The binder, a nanobody, covers a largely hydrophobic stretch of helix, the neighboring strand and some adjoining loops on a p2 response regulator binding domain-containing protein from Desulfosporosinus lacus. All structures and effects on binding here are computed predictions, not measurements.

Target: MMLKQAKNMEREYCITIHFEESGEADNEKALLLLYCMMKFADIIHYYPTDLVSDKECARIIKEEGFRIQFKTRYEPYELRAFFSKKCSFDIDVGI

Starting nanobody: QVQLVETGGGLVQAGGSLRLSCAASGSISSLSDMGWFRQAPGKEREFVATIRLSSGSTYYADSVKGRFTISRDNGKNMVYLQMHSLKPEDTAIYYCAALARLSGDGNRFKTYWGQGTQVTVSS

Predicted structure:
Amino acid sequence: MMLKQAKNMEREYCITIHFEESGEADNEKALLLLYCMMKFADIIHYYPTDLVSDKECARIIKEEGFRIQFKTRYEPYELRAFFSKKCSFDIDVGI
Amino acid sequence: QVQLVETGGGLVQAGGSLRLSCAASGSISSLSDMGWFRQAPGKEREFVATIRLSSGSTYYADSVKGRFTISRDNGKNMVYLQMHSLKPEDTAIYYCAALARLSGDGNRFKTYWGQGTQVTVSS
Repeated sequence: MMLKQAKNMEREYCITIHFEESGEADNEKALLLLYCMMKFADIIHYYPTDLVSDKECARIIKEEGFRIQFKTRYEPYELRAFFSKKCSFDIDVGI
Repeated sequence: QVQLVETGGGLVQAGGSLRLSCAASGSISSLSDMGWFRQAPGKEREFVATIRLSSGSTYYADSVKGRFTISRDNGKNMVYLQMHSLKPEDTAIYYCAALARLSGDGNRFKTYWGQGTQVTVSS
């Protein structure tokens, strides 16, 4: 068990999100997710970056997932709680 | 750097309407997205609505769909939230937020926040 620091420590994460087959196109889901994450995270990078093209961006996300790099004070367990409701995901450790 | 200033908050009766404005200044050519978030007493800040500045595409939280409309000016430095059919549950501090691209060809971003404006919906 790692001790939490008392100060406001930010951590940097890189995750890949795979959306469920339901509802909106995957690029729209990615945009909504990105916007919801702004409440707790500084967005550093995301791919694909052109989330407006339904055919190309949605296909890339379906095949490769939506990748996002961000900084947050959230611990990994808080991120898992945030993401677990509507999607599957992989957190890339080492960032 | 980008600064965001909200205006237009106030007290309104349930069923009423209110329009919020957010003015962006500074490095505004770098803005990719602008939007609104809100925080009710004792609750976490939540997403309300955003607009993608390049395309004008809009996105809404389910709780406000059909009642709130986000829009922008032609210069892309002003964003508005038109709120109709307000409910006591909409009472919150409303924050303007923006996502800015840090470099011209980079895929790097930074998030900016305004100071917030109070909206109170009386029953």

Numbering is sequential along each chain, without an antibody scheme, and all mutations are in the binder. In the start, our working design, framework Phe37 and Trp113 rest on target Tyr35 and Met38, while CDR3 reaches target Met38, Ile43, His45 and Tyr46.

Our model suggests that phenylalanine in place of Asp33, with isoleucine in place of Met34, hinders recognition of the target. In CDR1, Asp33 only grazes target Tyr35 and Met34 makes no lasting contact. The candidate has no reliable pose, leaving the cause open.

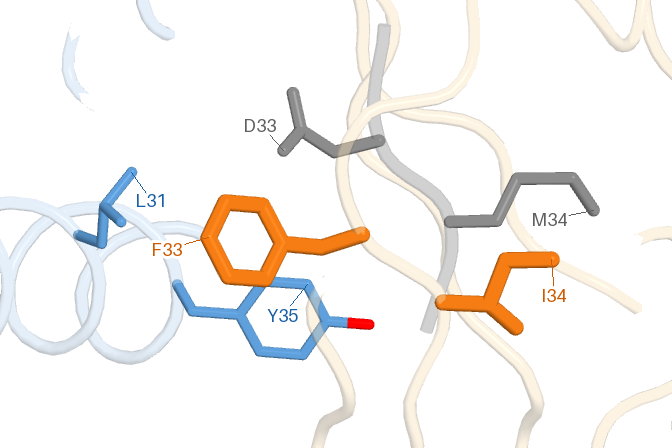
Phenylalanine at 33 and isoleucine at 34 near target Leu31 and Tyr35, with old side chains gray, new ones orange and target residues blue. Throughout, dashed lines are the polar contacts of just the one model drawn; the text follows the consensus of the predictions, so the two can differ.

With serine in place of Phe109, phenylalanine in place of Lys110 and serine in place of Thr111, computed affinity declines. Phe109 lies against target Ile43 and Tyr46, and Thr111 against target Met38. Serines probably cover these nonpolar side chains poorly, and no clear pose emerges.

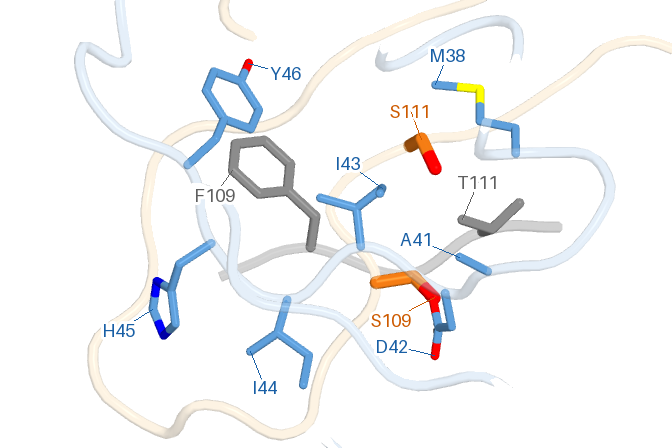
Serines at 109 and 111 beside target Met38 and Ala41 through Tyr46.

Methionine in place of Ala98, with tryptophan in place of Leu99, is predicted to be detrimental to binding. Ala98 has no steady contact, and Leu99 brushes target Leu34 and Tyr46. The added bulk may not fit, though the pose is too uncertain to tell.

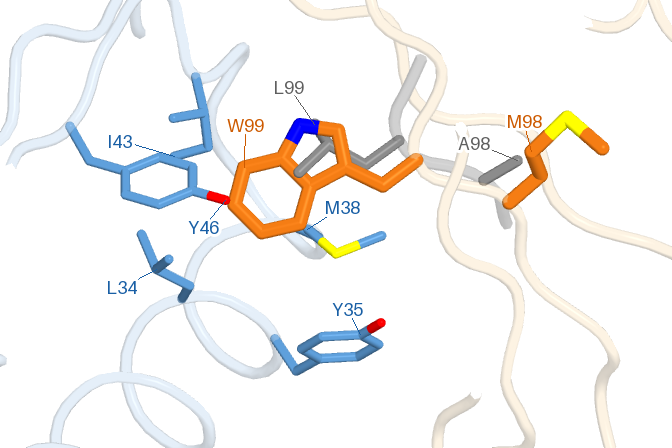
Methionine at 98 and tryptophan at 99 near target Leu34, Tyr35, Met38 and Tyr46.

Tryptophan in place of both Tyr59 and Phe109, with serine in place of Asn107, disfavors binding in the model. The mutations alter the CDR3 residues touching target Ile43, His45 and Tyr46, along with an unengaged CDR2 tyrosine. Without a dependable pose, none can be singled out.

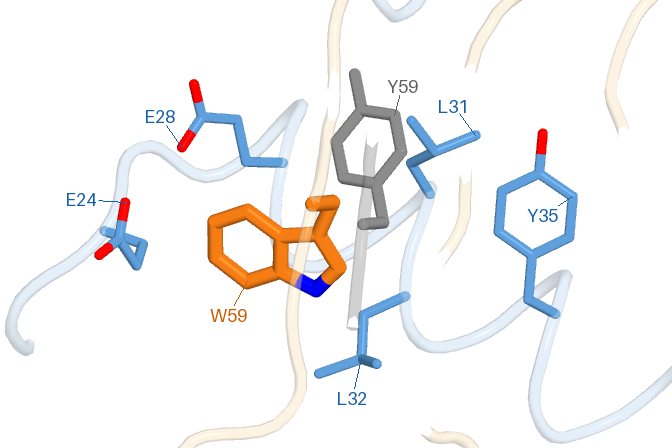
Tryptophan at 59 near target Glu28, Leu31, Leu32 and Tyr35.

Valine in place of Ala97, with leucine in place of Lys110, appears in our model to hinder recognition. Neither original residue holds a steady contact and the candidate's placement is uncertain, so contacts do not explain this.

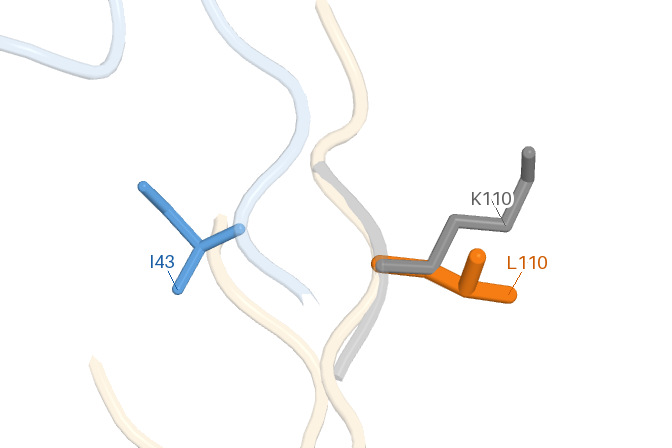
Leucine at 110 near target Ile43, overlaid on the earlier pose.

With tyrosine in place of Arg108 and glutamine in place of Phe109, affinity falls in silico. Arg108 only skims target Ile44, but a polar amide at 109 plausibly suits target Ile43 and Tyr46 less than a ring does. The pose is unresolved.

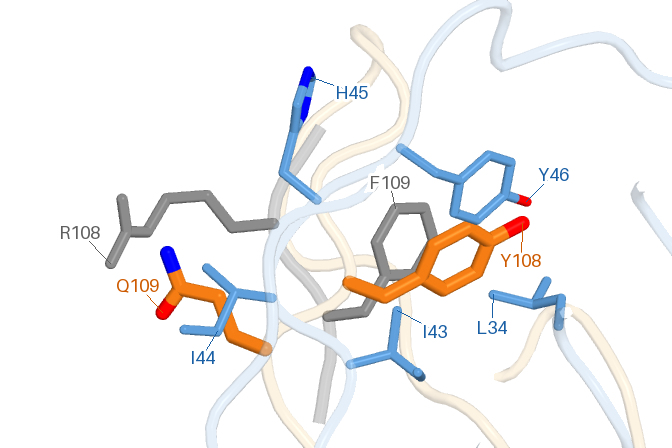
Tyrosine at 108 and glutamine at 109 near target Ile43 through Tyr46, overlaid on the earlier pose.

Methionine in place of Thr50, isoleucine in place of Arg52 and leucine in place of Ala98 are together predicted to be highly beneficial. In CDR2, the old polar residues scarcely reach the target. Now Met50 lies on target Tyr35 and Met38, and Ile52 on target Leu31 and Val52, while Leu98 grazes target Met38. Burying this greasy surface likely drives the gain, though no mutation is tested alone. Binder Arg101 also gains a hydrogen bond to the backbone of target Thr49. This becomes the working design.

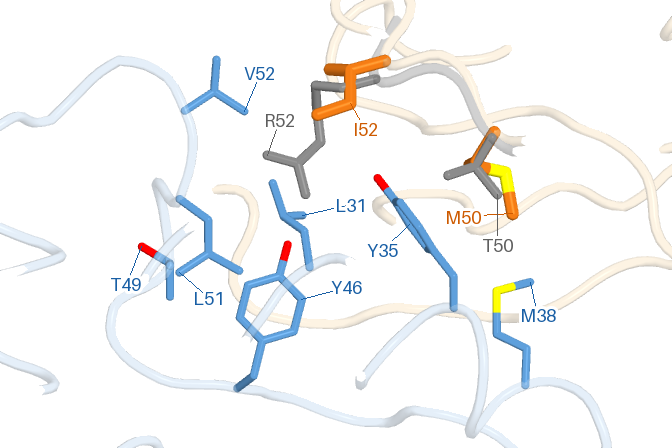
Methionine at 50 and isoleucine at 52 beside target Leu31, Tyr35, Met38 and Val52.

Applied to this design, asparagine in place of Asp33, with arginine in place of Lys110, disfavors predicted binding. Asp33 hydrogen-bonds to target Tyr35, whereas Asn33 only packs there, perhaps because an amide is a weaker acceptor than a carboxylate. Position 110 loses its faint touch on target Ile43, and the pose shifts, taking binder Phe37 and Met50 off target Met38.

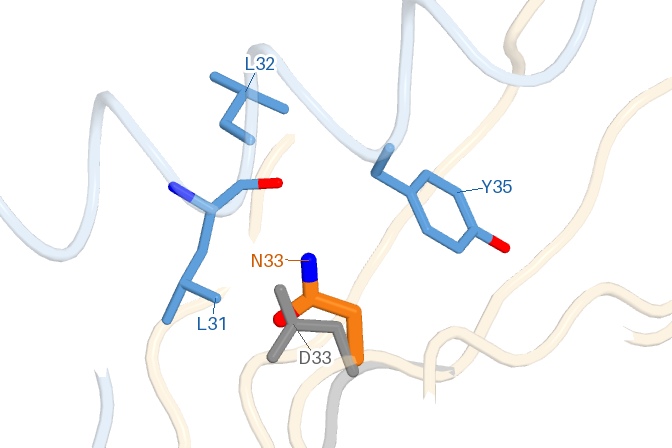
Asparagine at 33 near target Leu31, Leu32 and Tyr35, with the old binder overlaid on the new pose.

Our model suggests that glutamine in place of both Ser57 and Asn107, with leucine in place of Phe109, leaves recognition about unchanged. Position 57 still just reaches target Val52. Gln107 gains a hydrogen bond to target His45, and Leu109 keeps nonpolar contact with the strand, but backbone bonds from binder 109 to target Ile44 and from binder Arg101 to target Thr49 disappear. These changes may cancel, and the working design stays.

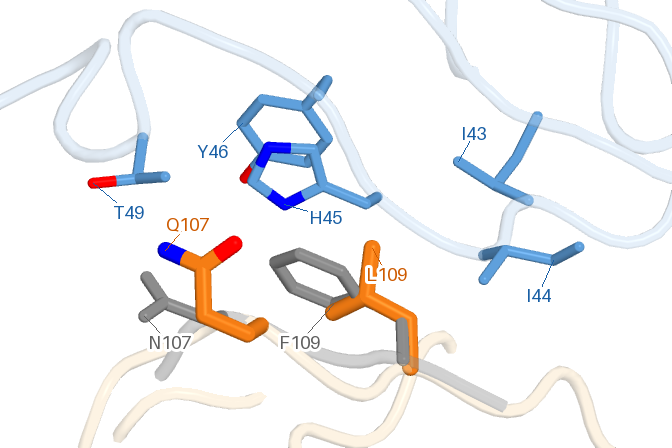
Glutamine at 107 and leucine at 109 along target Ile43 through Tyr46 and Thr49.

With glycine in place of both Asp33 and Ser55, and phenylalanine in place of Tyr59, modelled affinity declines. Neither glycine holds a contact, so the Asp33 bond to target Tyr35 is gone. The pose shifts, and the ring at 59 trades target Leu31 and Tyr35 for Glu24 while keeping Leu32. Losing these holds on the helix may be the cost.

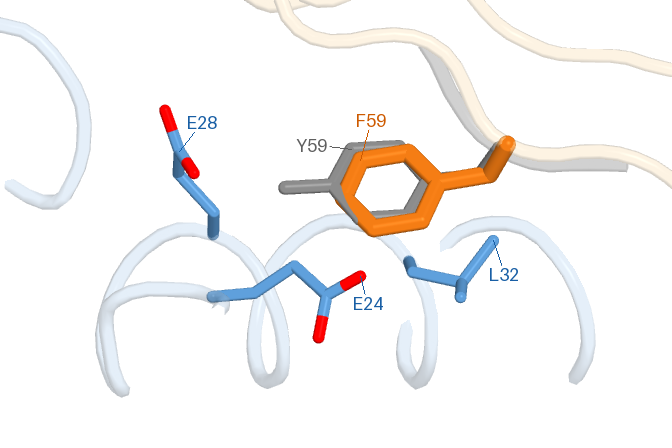
Phenylalanine at 59 near target Glu24, Glu28 and Leu32, with the old binder overlaid on the new pose.

Glutamate in place of Asp33, threonine in place of Ile52 and serine in place of Thr111 are predicted to be strongly detrimental. In a shifted pose, Glu33 leaves target Tyr35 and sits near target Asp50, where like charges presumably repel. Thr52 gives up target Leu31, and new packing of Ser111 on target Tyr35 and Met38 apparently cannot compensate.

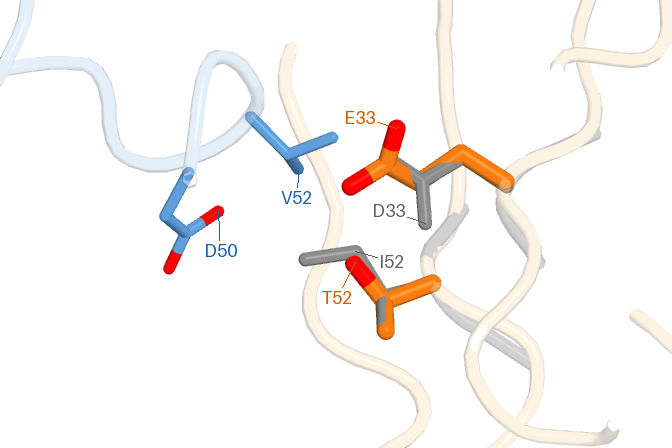
Glutamate at 33 and threonine at 52 near target Asp50 and Val52, with the old binder overlaid on the new pose.

Glutamate in place of Asp33, with valine in place of Ile52, disfavors binding in the model. Glu33 lies on target Leu31 and Tyr35 without the hydrogen bond, suggesting that length matters as well as charge. The shorter valine only brushes target Leu31 and Val52.

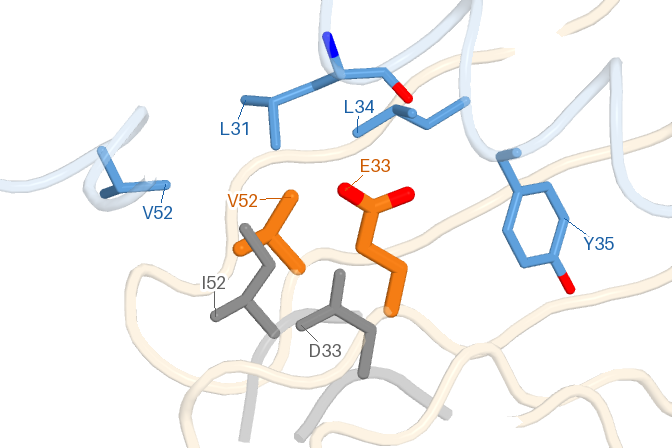
Glutamate at 33 and valine at 52 near target Leu31, Leu34, Tyr35 and Val52.

Our model suggests that leucine in place of Tyr59, tyrosine in place of Ala97 and valine in place of Leu99 greatly hinder recognition. Tyr59 covers target Leu31, Leu32 and Tyr35, and Leu99 spans target Met38 and Ile43. Shrinking both while enlarging position 97 may spoil the fit, and no credible pose remains.

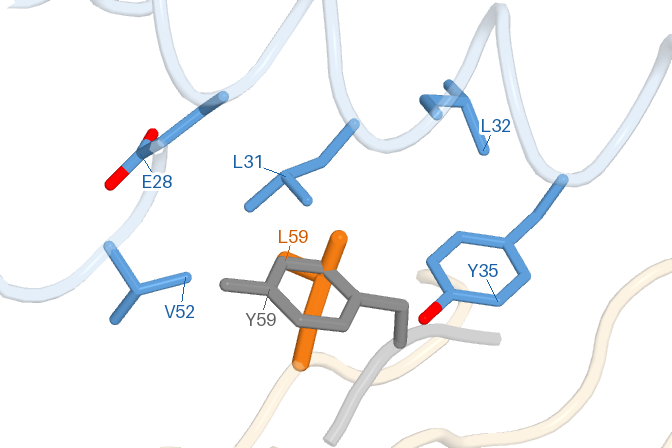
Leucine at 59 near target Glu28, Leu31, Leu32 and Tyr35.

With serine in place of Leu99 and alanine in place of Arg108, predicted affinity drops sharply. The pose is indeterminate. Arg108 only skims target Ile44 and Gln69, so the likelier cause is losing the leucine against target Met38 and Ile43.

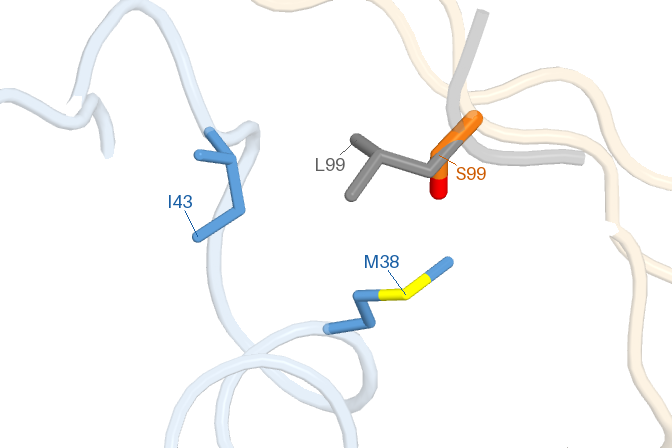
Serine at 99 near target Met38 and Ile43, overlaid on the earlier pose.

Isoleucine in place of Met50, with methionine in place of Leu98, is expected to be detrimental to binding. Ile50 keeps target Tyr35 but loses Met38, and position 98 stays marginal. Binder Asp33 loses its side-chain bond to target Tyr35, and binder Glu44 its salt bridge to target Lys39. A branched residue at 50 may seat the helix less well than flexible methionine.

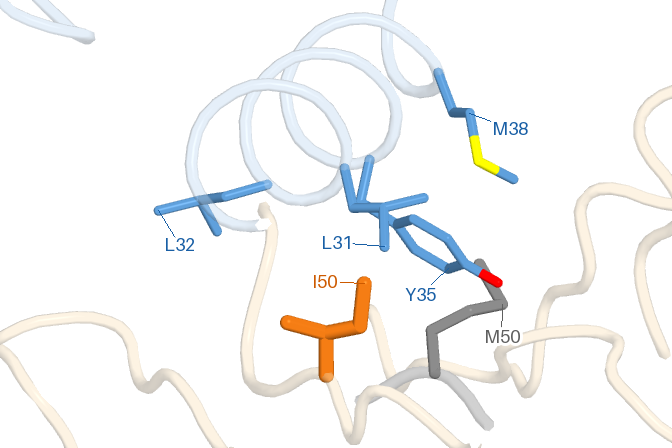
Isoleucine at 50 near target Leu31, Leu32, Tyr35 and Met38.

Tyrosine in place of Ser32, with proline in place of Gly106, favors predicted binding. Ser32 has no steady contact, whereas the tyrosine ring reaches target Val52, which binder Ile52 releases. Binder Met50 moves from target Met38 toward Leu31, and binder Asp33 adds a backbone hydrogen bond to target Tyr35. Pro106 makes no lasting contact but could stiffen CDR3, so either mutation may contribute. This becomes the working design.

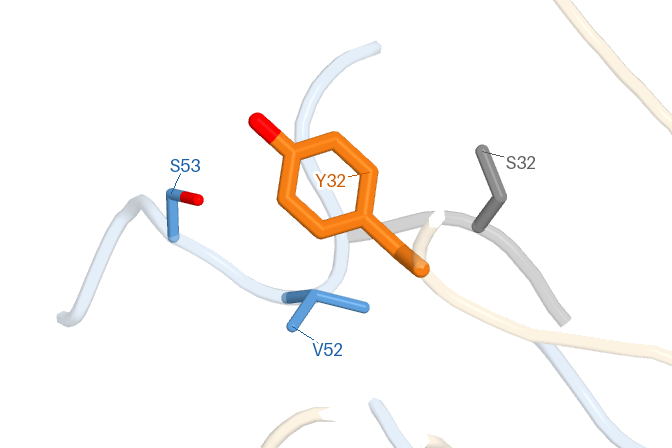
Tyrosine at 32 beside target Val52 and Ser53, with the old binder overlaid on the new pose.

Isoleucine in place of Met50, tyrosine in place of Leu98 and leucine in place of Lys110 severely hinder recognition in our model. Met50 here covers target Leu31, Leu32 and Tyr35, while the other two sit at the margin. Branching at 50 or crowding at 98 could be responsible, but there is no trustworthy pose to check.

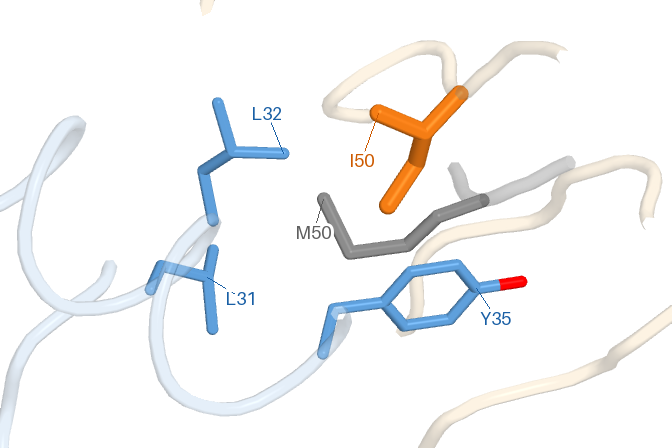
Isoleucine at 50 near target Leu31, Leu32 and Tyr35.

The best design overall carries Tyr32, Met50, Ile52, Leu98 and Pro106. It is predicted to bind far better than the start, with moderate confidence in its interface.

Final nanobody: QVQLVETGGGLVQAGGSLRLSCAASGSISSLYDMGWFRQAPGKEREFVAMIILSSGSTYYADSVKGRFTISRDNGKNMVYLQMHSLKPEDTAIYYCALLARLSGDPNRFKTYWGQGTQVTVSS

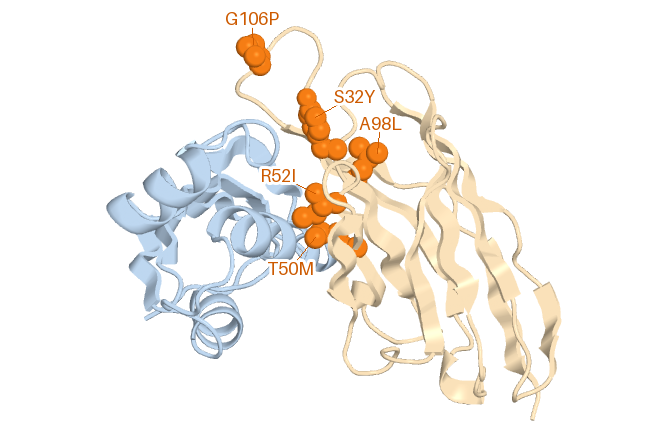
The final complex, with the target pale blue, the binder pale orange and side chains that differ from the start as orange spheres.

The predictions favor hydrophobic cover for the target's Leu31, Leu32, Tyr35 and Met38, supplied by binder Met50, Ile52 and the framework aromatics Phe37, Phe47 and Trp113. They favor a short carboxylate at binder 33 for target Tyr35, and a ring at binder 32 for target Val52. Hydroxyls on binder Ser55, Ser57 and Tyr59 meet target Glu28. Along the strand, the preference is for leucine at binder 99 and phenylalanine at 109, where leucine is tolerated in one combination. Since mutations always come in groups, the cautions are inferences: avoid small or polar residues at binder 52, 99 and 109, isoleucine at 50, replacing Asp33, and bringing negative charge close to target Asp50.